How does a small helical protein grip a surface that mixes aromatic rings, exposed backbone and scattered charges? Rings call for nonpolar cover, while polar groups need partners to replace the water they lose. That is the problem a 90-residue minibinder faces on a ricin B lectin domain-containing protein from bdelloid rotifers. Every structure and outcome here is computed, and none has been tested by experiment.

Target sequence: MIIPTRTTTATEQGGFNPNIYYRLTTQWQGDGKSLDILNDGNNNRPILAETGAWSGQYWKITAVGNGYYRLTTLWQGIGKSLDIVNDGNNNRLVLAKTGARSGQYWKITPIGNGYYRLTTQWQGDSKSLDIINDGNNNDRPILAKTGVAAGQYWKISAA

Starting binder: MKTKRPVTVTISNLSVHEARLLVAVLENLRKQIEAGKSDEELRQRFGYFILELFAGLNVPLDRIRIVSIESSREGDRATITLELEVEEDD

The predicted pose of the binder on its target:
């Protein structure tokens, strides 16, 4: 019997290493689809895309205190952070100029079996990062009511 | 008639981790170019930082052939050197 060698990731101890990049995938769509950024003319649109060596799929997770993190990418560096569009609905994701904004402060909560739920300081624990199930592309990140949903269960893996 | 000119691009002051990931992104870009993707398709999927590396060449991305991607390390800093061929109509 051959015992496989196990590689320990930076997330094993409940914290994230700010000096490396991570890939974010969901339980629903699997490791083949990763959180990414699309240049649709604005250079700031989050998407879920086929996993690969794309700079928008490499995320840096940096602690900002009180159990919150800022999420930035190799795509645009630390100057642009994952945020929520303030449009009254407050459920659309965007990369926005990094700043002291509660929509950029993410709580990353372990929920078992290597998965996490992601919520913001601004919208609270009742709204979680999710993927729209619209029957077509199923590739659109959204902030949705927190619940039992495989699109809200995020795997965070060292890149 | 088309001409090809060599260009060298250097990216300095990277961490070793950043250099590894950026090399992977550049290898992916090379693959997509070789697969015949258009300039528009390439710009859609490669980020601002990558596009800025090539902005000074003033050619569409689909006119660039990436000949080699090499990285070197000095202490805790890394440098990537790209050797390119740029195809120009003339």
């Amino acid at each position: 019997m051959i015992i496989p060698t196990r590689t320990t990731t930076a997330t094993e101890q409940g914290g994230f290493n700010p000096n490396i990049y991570y890939r974010l995938t969901t339980q629903w769509q699997g490791d083949g689809k990763s959180l990414d950024i699309l240049n649709d003319g604005n250079n700031n649109r989050p998407i879920l895309a086929e996993t690969g060596a794309w700079s928008g799929q490499y995320w840096k997770i940096t602690a900002v205190g009180n159990g919150y993190y800022r999420l930035t990418t190799l795509w645009q560096g630390i100057g642009k952070s994952l945020d929520i569009v303030n449009d009254g609905n407050n459920n659309r994701l965007v990369l926005a100029k990094t700043g002291a904004r509660s929509g950029q402060y993410w709580k990353i909560t372990p929920i078992g079996n290597g998965y996490y739920r992601l919520t913001t300081q601004w919208q609270g624990d009742s709204k979680s990062l999710d993927i729209i199930n619209d029957g077509n592309n199923n590739d659109r990140p959204i902030l949705a009511k927190t619940g039992v949903a495989a699109g809200q269960y995020w795997k965070i893996s060292a890149a | 008639m088309k001409t090809k000119r060599p260009v060298t691009v250097t990216i300095s002051n990277l961490s070793v981790h950043e250099a590894r990931l950026l090399v992977a992104v550049l290898e992916n870009l090379r693959k997509q170019i070789e697969a015949g993707k258009s300039d528009e398709e390439l710009r859609q999927r490669f980020g601002y930082f990558i596009l800025e590396l090539f902005a000074g060449l003033n050619v569409p991305l689909d006119r660039i052939r990436i000949v080699s991607i090499e990285s070197s390390r000095e202490g805790d800093r890394a440098t990537i050197t790209l050797e390119l061929e740029v195809e120009e109509d003339d």

Each mutant is built from, and compared with, the best design so far: the incumbent.

## Positions 21 and 25

Does Leu21Asn + Val25Thr help or hurt? It hurts predicted binding badly. In the starting binder's first helix, Leu21 rests on target Tyr21, Tyr58 and Ala159, and Val25 on target Ser55 and Tyr58. The mutant finds no reliable placement, plausibly because polar side chains make poor cover for those rings.

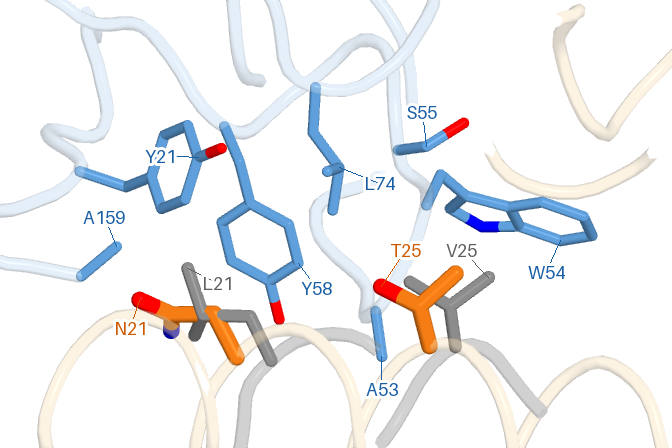
Leu21Asn + Val25Thr near target Tyr21, Ser55 and Tyr58, with old side chains gray, new ones orange and target residues blue. Dashes in these pictures mark polar contacts in a single prediction; the text goes by what most predictions agree on, which may be fewer bonds.

## Positions 20 and 43

Before ordering Arg20Ile + Arg43Lys, should we expect a cost? Yes, modelled binding suffers. Lys43 keeps the second helix's backbone hydrogen bond to target Asn39. In the first helix, however, Ile20 cannot reproduce the arginine's bond to the backbone of target Ala159, the likelier source of the loss.

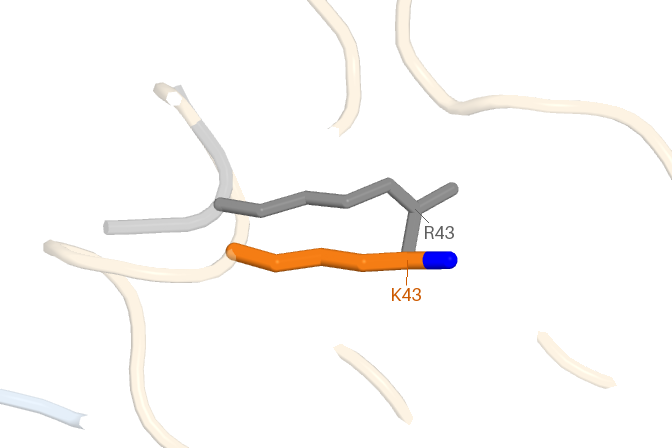
Arg43Lys, with no target residue close enough to be drawn.

## Positions 17 and 21

Would His17Tyr + Leu21Ile bind any differently? Yes, it is predicted to bind more strongly, and becomes the incumbent. Tyr17 keeps histidine's contact with target Ile20 and its hydrogen bond to the backbone of target Tyr21, and now also leans against that tyrosine. Ile21 retains leucine's partners. The larger ring may explain the gain, though neither mutation is tried alone.

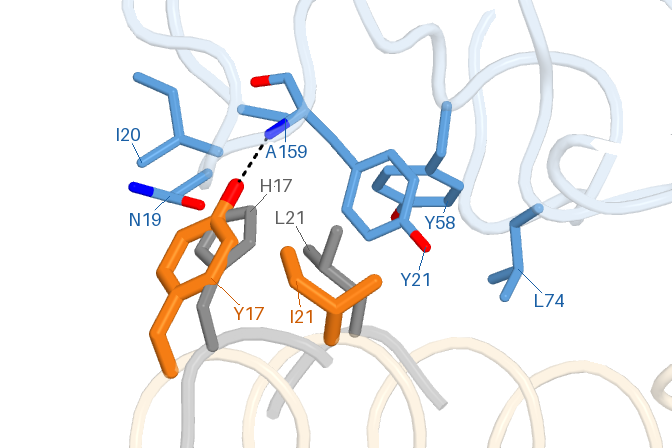
His17Tyr + Leu21Ile beside target Ile20, Tyr21 and Tyr58.

## Positions 25 and 46

Is Val25Glu + Phe46Tyr an upgrade? No, it is a steep predicted downgrade, with no convincing complex. Glutamate brings charge to where valine met target Ser55 and Tyr58, while tyrosine adds a hydroxyl to the loop ring lying on target Trp54. Either polar group could be costly to bury.

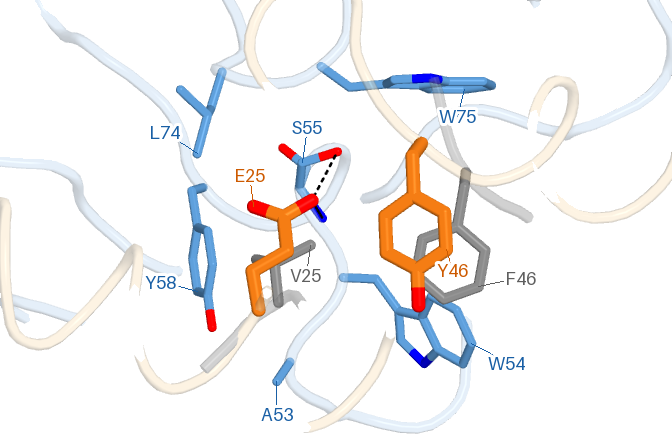
Val25Glu + Phe46Tyr near target Trp54, Ser55 and Tyr58.

## Positions 50 and 51

Does Ile50Gly + Leu51Pro leave affinity intact? No, computed affinity drops. Ile50 only grazes target Ser55 and Leu51 has no lasting contact, but glycine and proline may unsettle their helix, the third. Nearby, binder Arg43, Gly47 and Tyr48 lose backbone bonds to target Asn39, Ser55 and Trp75 respectively, while binder Phe46 and Phe49 pick up Ser55.

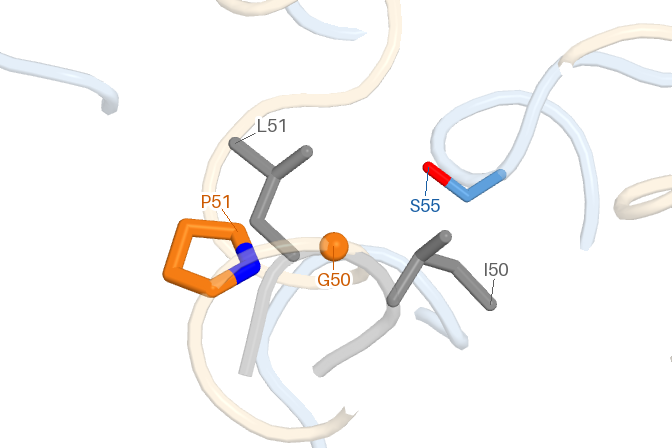
Ile50Gly + Leu51Pro beside target Ser55.

## Positions 43 and 44

Is Arg43Glu + Gln44Ile beneficial, detrimental or neutral? Detrimental, in the model. Ile44 preserves glutamine's backbone pairing with target Asn39, but Glu43 loses its bond there and merely brushes Asn39 and Trp75. Binder Phe46 takes over Gly47's bond to target Ser55, and binder Tyr48 releases Trp75, suggesting a shifted loop.

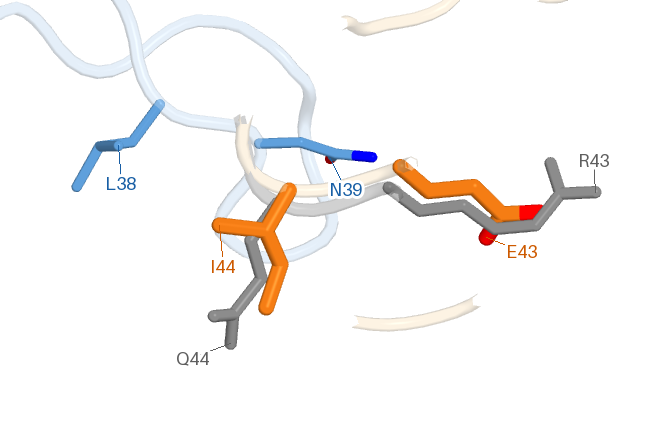
Arg43Glu + Gln44Ile near target Leu38 and Asn39.

## Positions 28 and 46

Does Asn28His + Phe46Leu help or hurt? It hurts predicted binding. In the first helix, His28 still touches target Ala53, but trades asparagine's bond to that backbone for a hydrogen bond and packing with target Trp54. Leu46 stays on Trp54, perhaps fitting it less well than a flat ring. The contacts alone do not explain the decline.

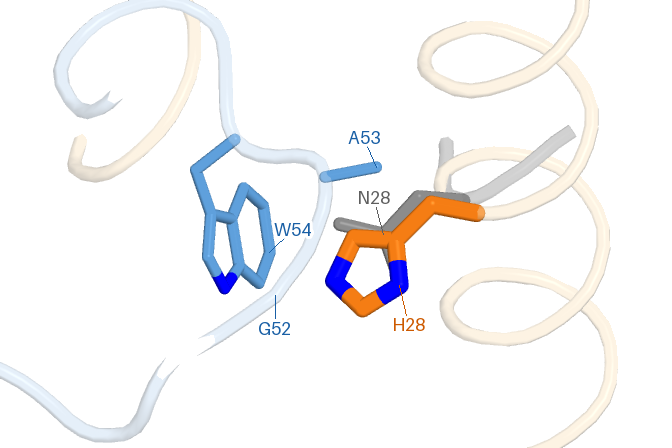
Asn28His beside target Ala53 and Trp54.

## Positions 45 and 46

Would ordering Arg45Phe + Phe46Leu cost us binding? Yes, heavily, by prediction. Arg45, in the binder's second helix, forms a salt bridge with target Asp36 and joins Phe46 against target Trp54. Phenylalanine offers a flat face but no charge, and the mutant has no dependable binding position.

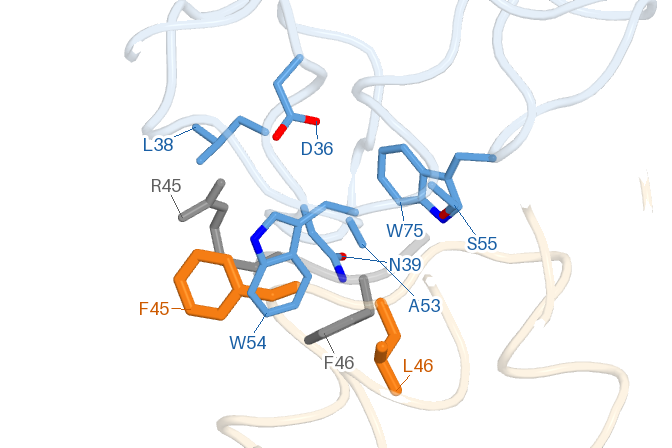
Arg45Phe + Phe46Leu near target Asp36 and Trp54.

## Positions 45 and 47

Would Arg45Lys + Gly47Phe change how tightly the binder holds? Yes, it is expected to hold far more weakly, and no credible arrangement emerges. Lysine keeps the charge but lacks arginine's flat, hydrogen-bonding tip. Phenylalanine may also crowd the loop where Gly47's backbone bonds to target Ser55.

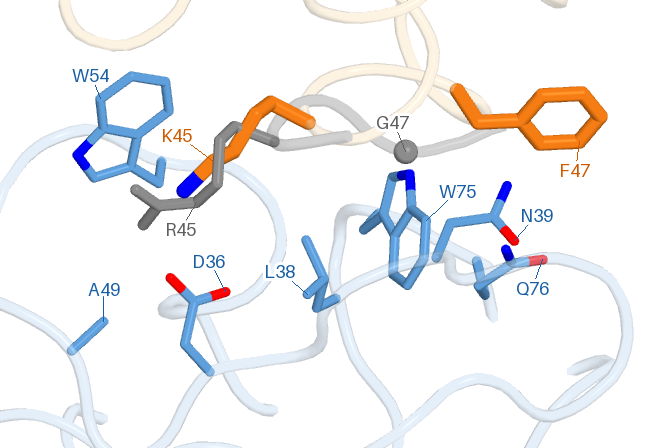
Arg45Lys + Gly47Phe near target Asp36, Trp54 and Trp75.

## Positions 17 and 21 again

Is Tyr17Met + Ile21Phe an upgrade? No, the model makes it a severe downgrade and cannot place it confidently. Methionine removes the ring and hydroxyl that engaged target Ile20 and Tyr21, while phenylalanine adds bulk by target Tyr21 and Tyr58. This pair cannot show which matters more.

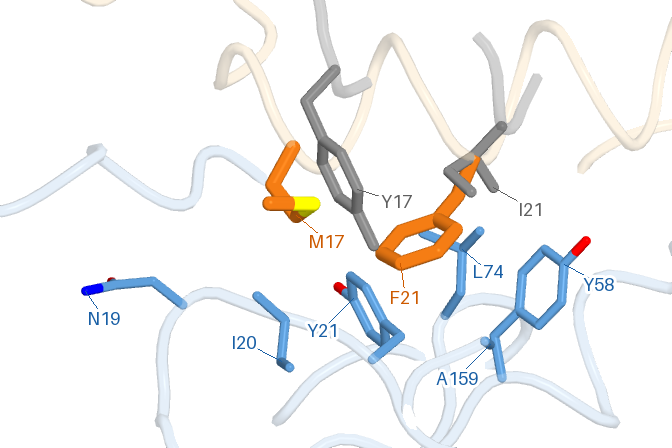
Tyr17Met + Ile21Phe beside target Ile20, Tyr21 and Tyr58.

## Positions 17 and 28

Does affinity survive Tyr17Leu + Asn28Tyr? No, predicted affinity plunges, and the docking becomes uncertain. Leucine's side chain cannot hydrogen-bond to the backbone of target Tyr21, and tyrosine may be too long to replace Asn28 against target Ala53. The first helix probably loses its hold in both places.

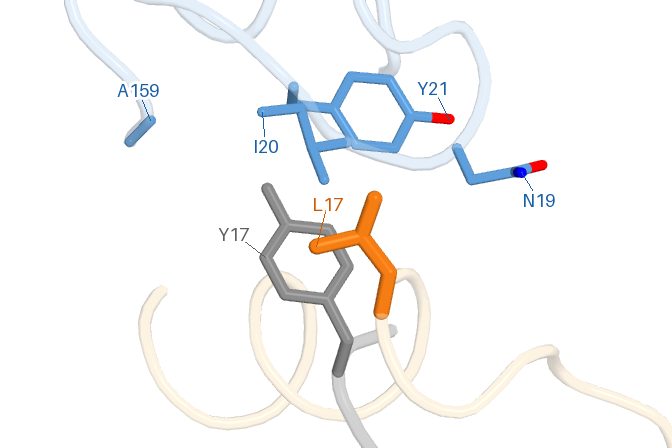
Tyr17Leu near target Ile20 and Tyr21.

## Positions 45 and 47 again

Is Arg45Ile + Gly47Arg beneficial, detrimental or neutral? Strongly detrimental in the calculation, with no trustworthy complex. Isoleucine cannot pair with target Asp36. An arginine two positions along apparently does not compensate, and may obstruct the loop's approach to target Ser55.

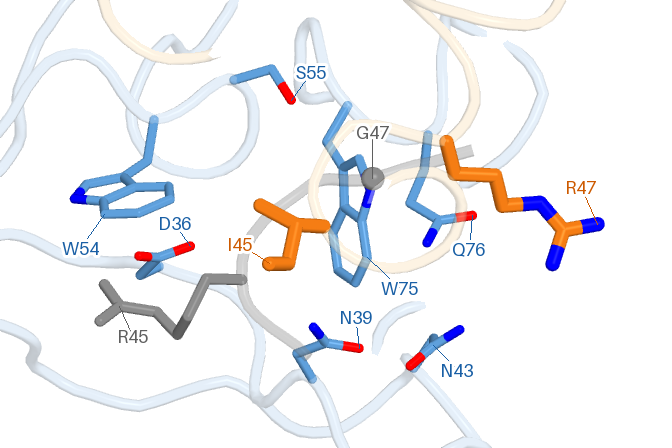
Arg45Ile + Gly47Arg near target Asp36, Trp54 and Ser55.

## Positions 45 and 46 again

Does Arg45Lys + Phe46Tyr help or hurt? It greatly hurts modelled binding. Both new side chains still lie on target Trp54, but the salt bridge to target Asp36 disappears, and binder Val25 slips off target Ser55. Positive charge alone seems insufficient at 45, although the added hydroxyl may share the blame.

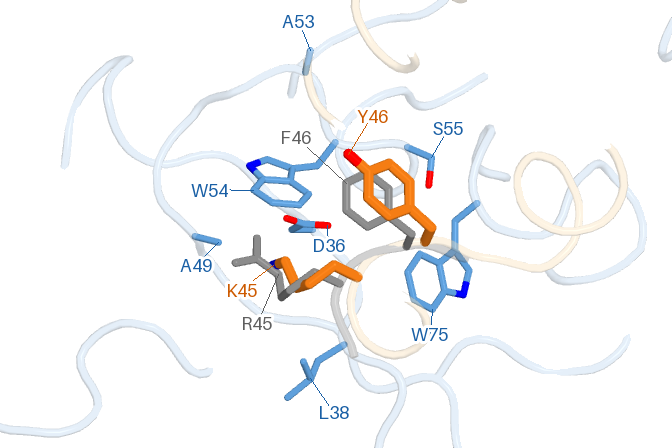
Arg45Lys + Phe46Tyr beside target Asp36 and Trp54.

## Positions 21 and 46

Is there a penalty for ordering Ile21Asp + Phe46Ala? Yes, a large predicted one. Asp21 loses target Ala159 and sets a charge against target Tyr21 and Tyr58. Ala46 gives up target Trp54 and takes over Gly47's backbone bond to target Ser55, while binder Tyr17 loses its hold on target Tyr21. New contacts, binder Glu18 with target Lys60 and binder Tyr48 with target Gln76, seem poor compensation for the lost nonpolar cover.

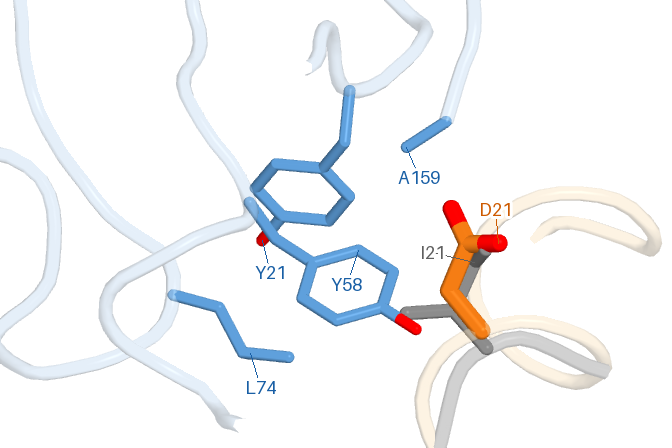
Ile21Asp near target Tyr21, Tyr58 and Ala159.

## Positions 21 and 22

Would Ile21Phe + Leu22Arg bind any differently? Yes, more strongly by prediction, making it the new incumbent. Phe21 meets the same target Tyr21, Tyr58 and Ala159 with a broader surface. Arg22 reaches target Leu74, where leucine had no consistent partner. Binder Glu18 also gains a salt bridge to target Lys60, plus packing and a hydrogen bond with target Tyr21.

Phe21 is therefore acceptable here, which suggests that its earlier poor showing owed something to losing Tyr17 or lacking Arg22.

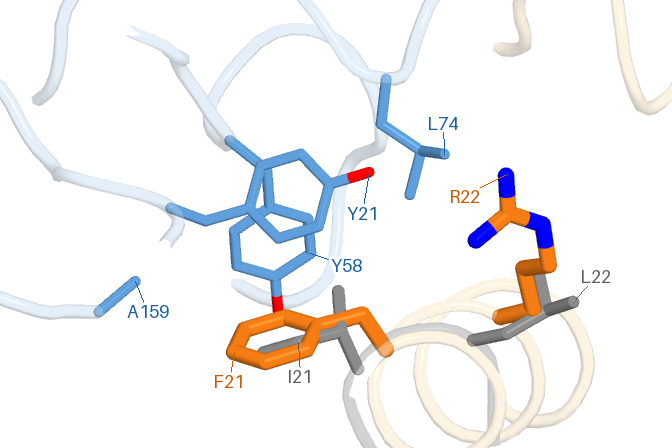
Ile21Phe + Leu22Arg beside target Tyr21, Tyr58 and Leu74.

## Positions 45 and 48

Is Arg45Tyr + Tyr48Ile an upgrade? No, it is a major computed downgrade, without a settled binding mode. Tyrosine cannot supply the salt bridge to target Asp36. In the third helix, branched isoleucine may disturb the backbone pairing with target Trp75 and the packing on target Gln76 that Tyr48 provides.

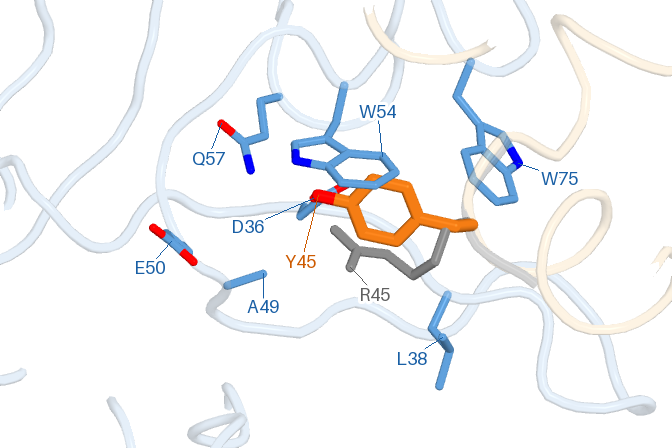
Arg45Tyr near target Asp36 and Trp54, with the mutant laid onto the earlier design's pose.

## What the target asks for

The best design carries His17Tyr + Leu21Phe + Leu22Arg relative to the start. Its interface is confidently modelled, and it is predicted to bind far better.

Final binder: MKTKRPVTVTISNLSVYEARFRVAVLENLRKQIEAGKSDEELRQRFGYFILELFAGLNVPLDRIRIVSIESSREGDRATITLELEVEEDD

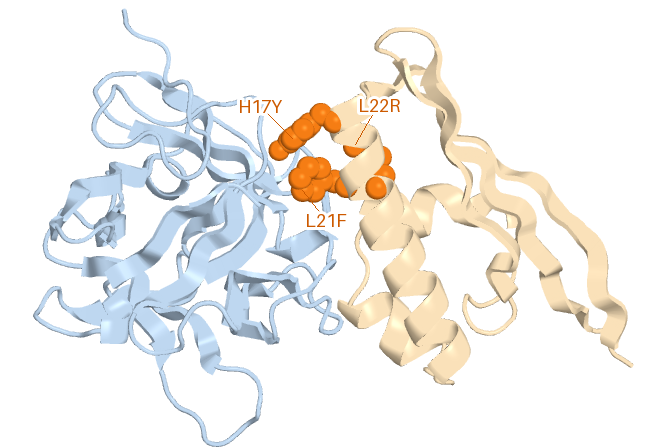
The final complex, with the target pale blue, the binder pale orange and the side chains that differ from the start as orange spheres.

Along the binder's first helix, the predictions favor a hydrogen-bonding ring at 17, a bulky nonpolar residue at 21 and valine at 25, together covering target Ile20, Tyr21 and Tyr58. Around them, binder Glu18 pairs with target Lys60, Arg22 reaches target Leu74, and compact Asn28 bonds to the backbone of target Ala53.

Farther along, they favor keeping binder Arg45 for target Asp36 and Trp54, Phe46 for the same tryptophan, and Gly47 and Tyr48 for backbone bonds to target Ser55 and Trp75. Every mutant lacking Arg45 fares far worse in the model, though each carries a second mutation too.

With that same caveat about paired changes, the predictions argue against polar or charged residues at 21 and 25, aliphatic ones at 17, large side chains at 47, and helix breakers at 50 and 51.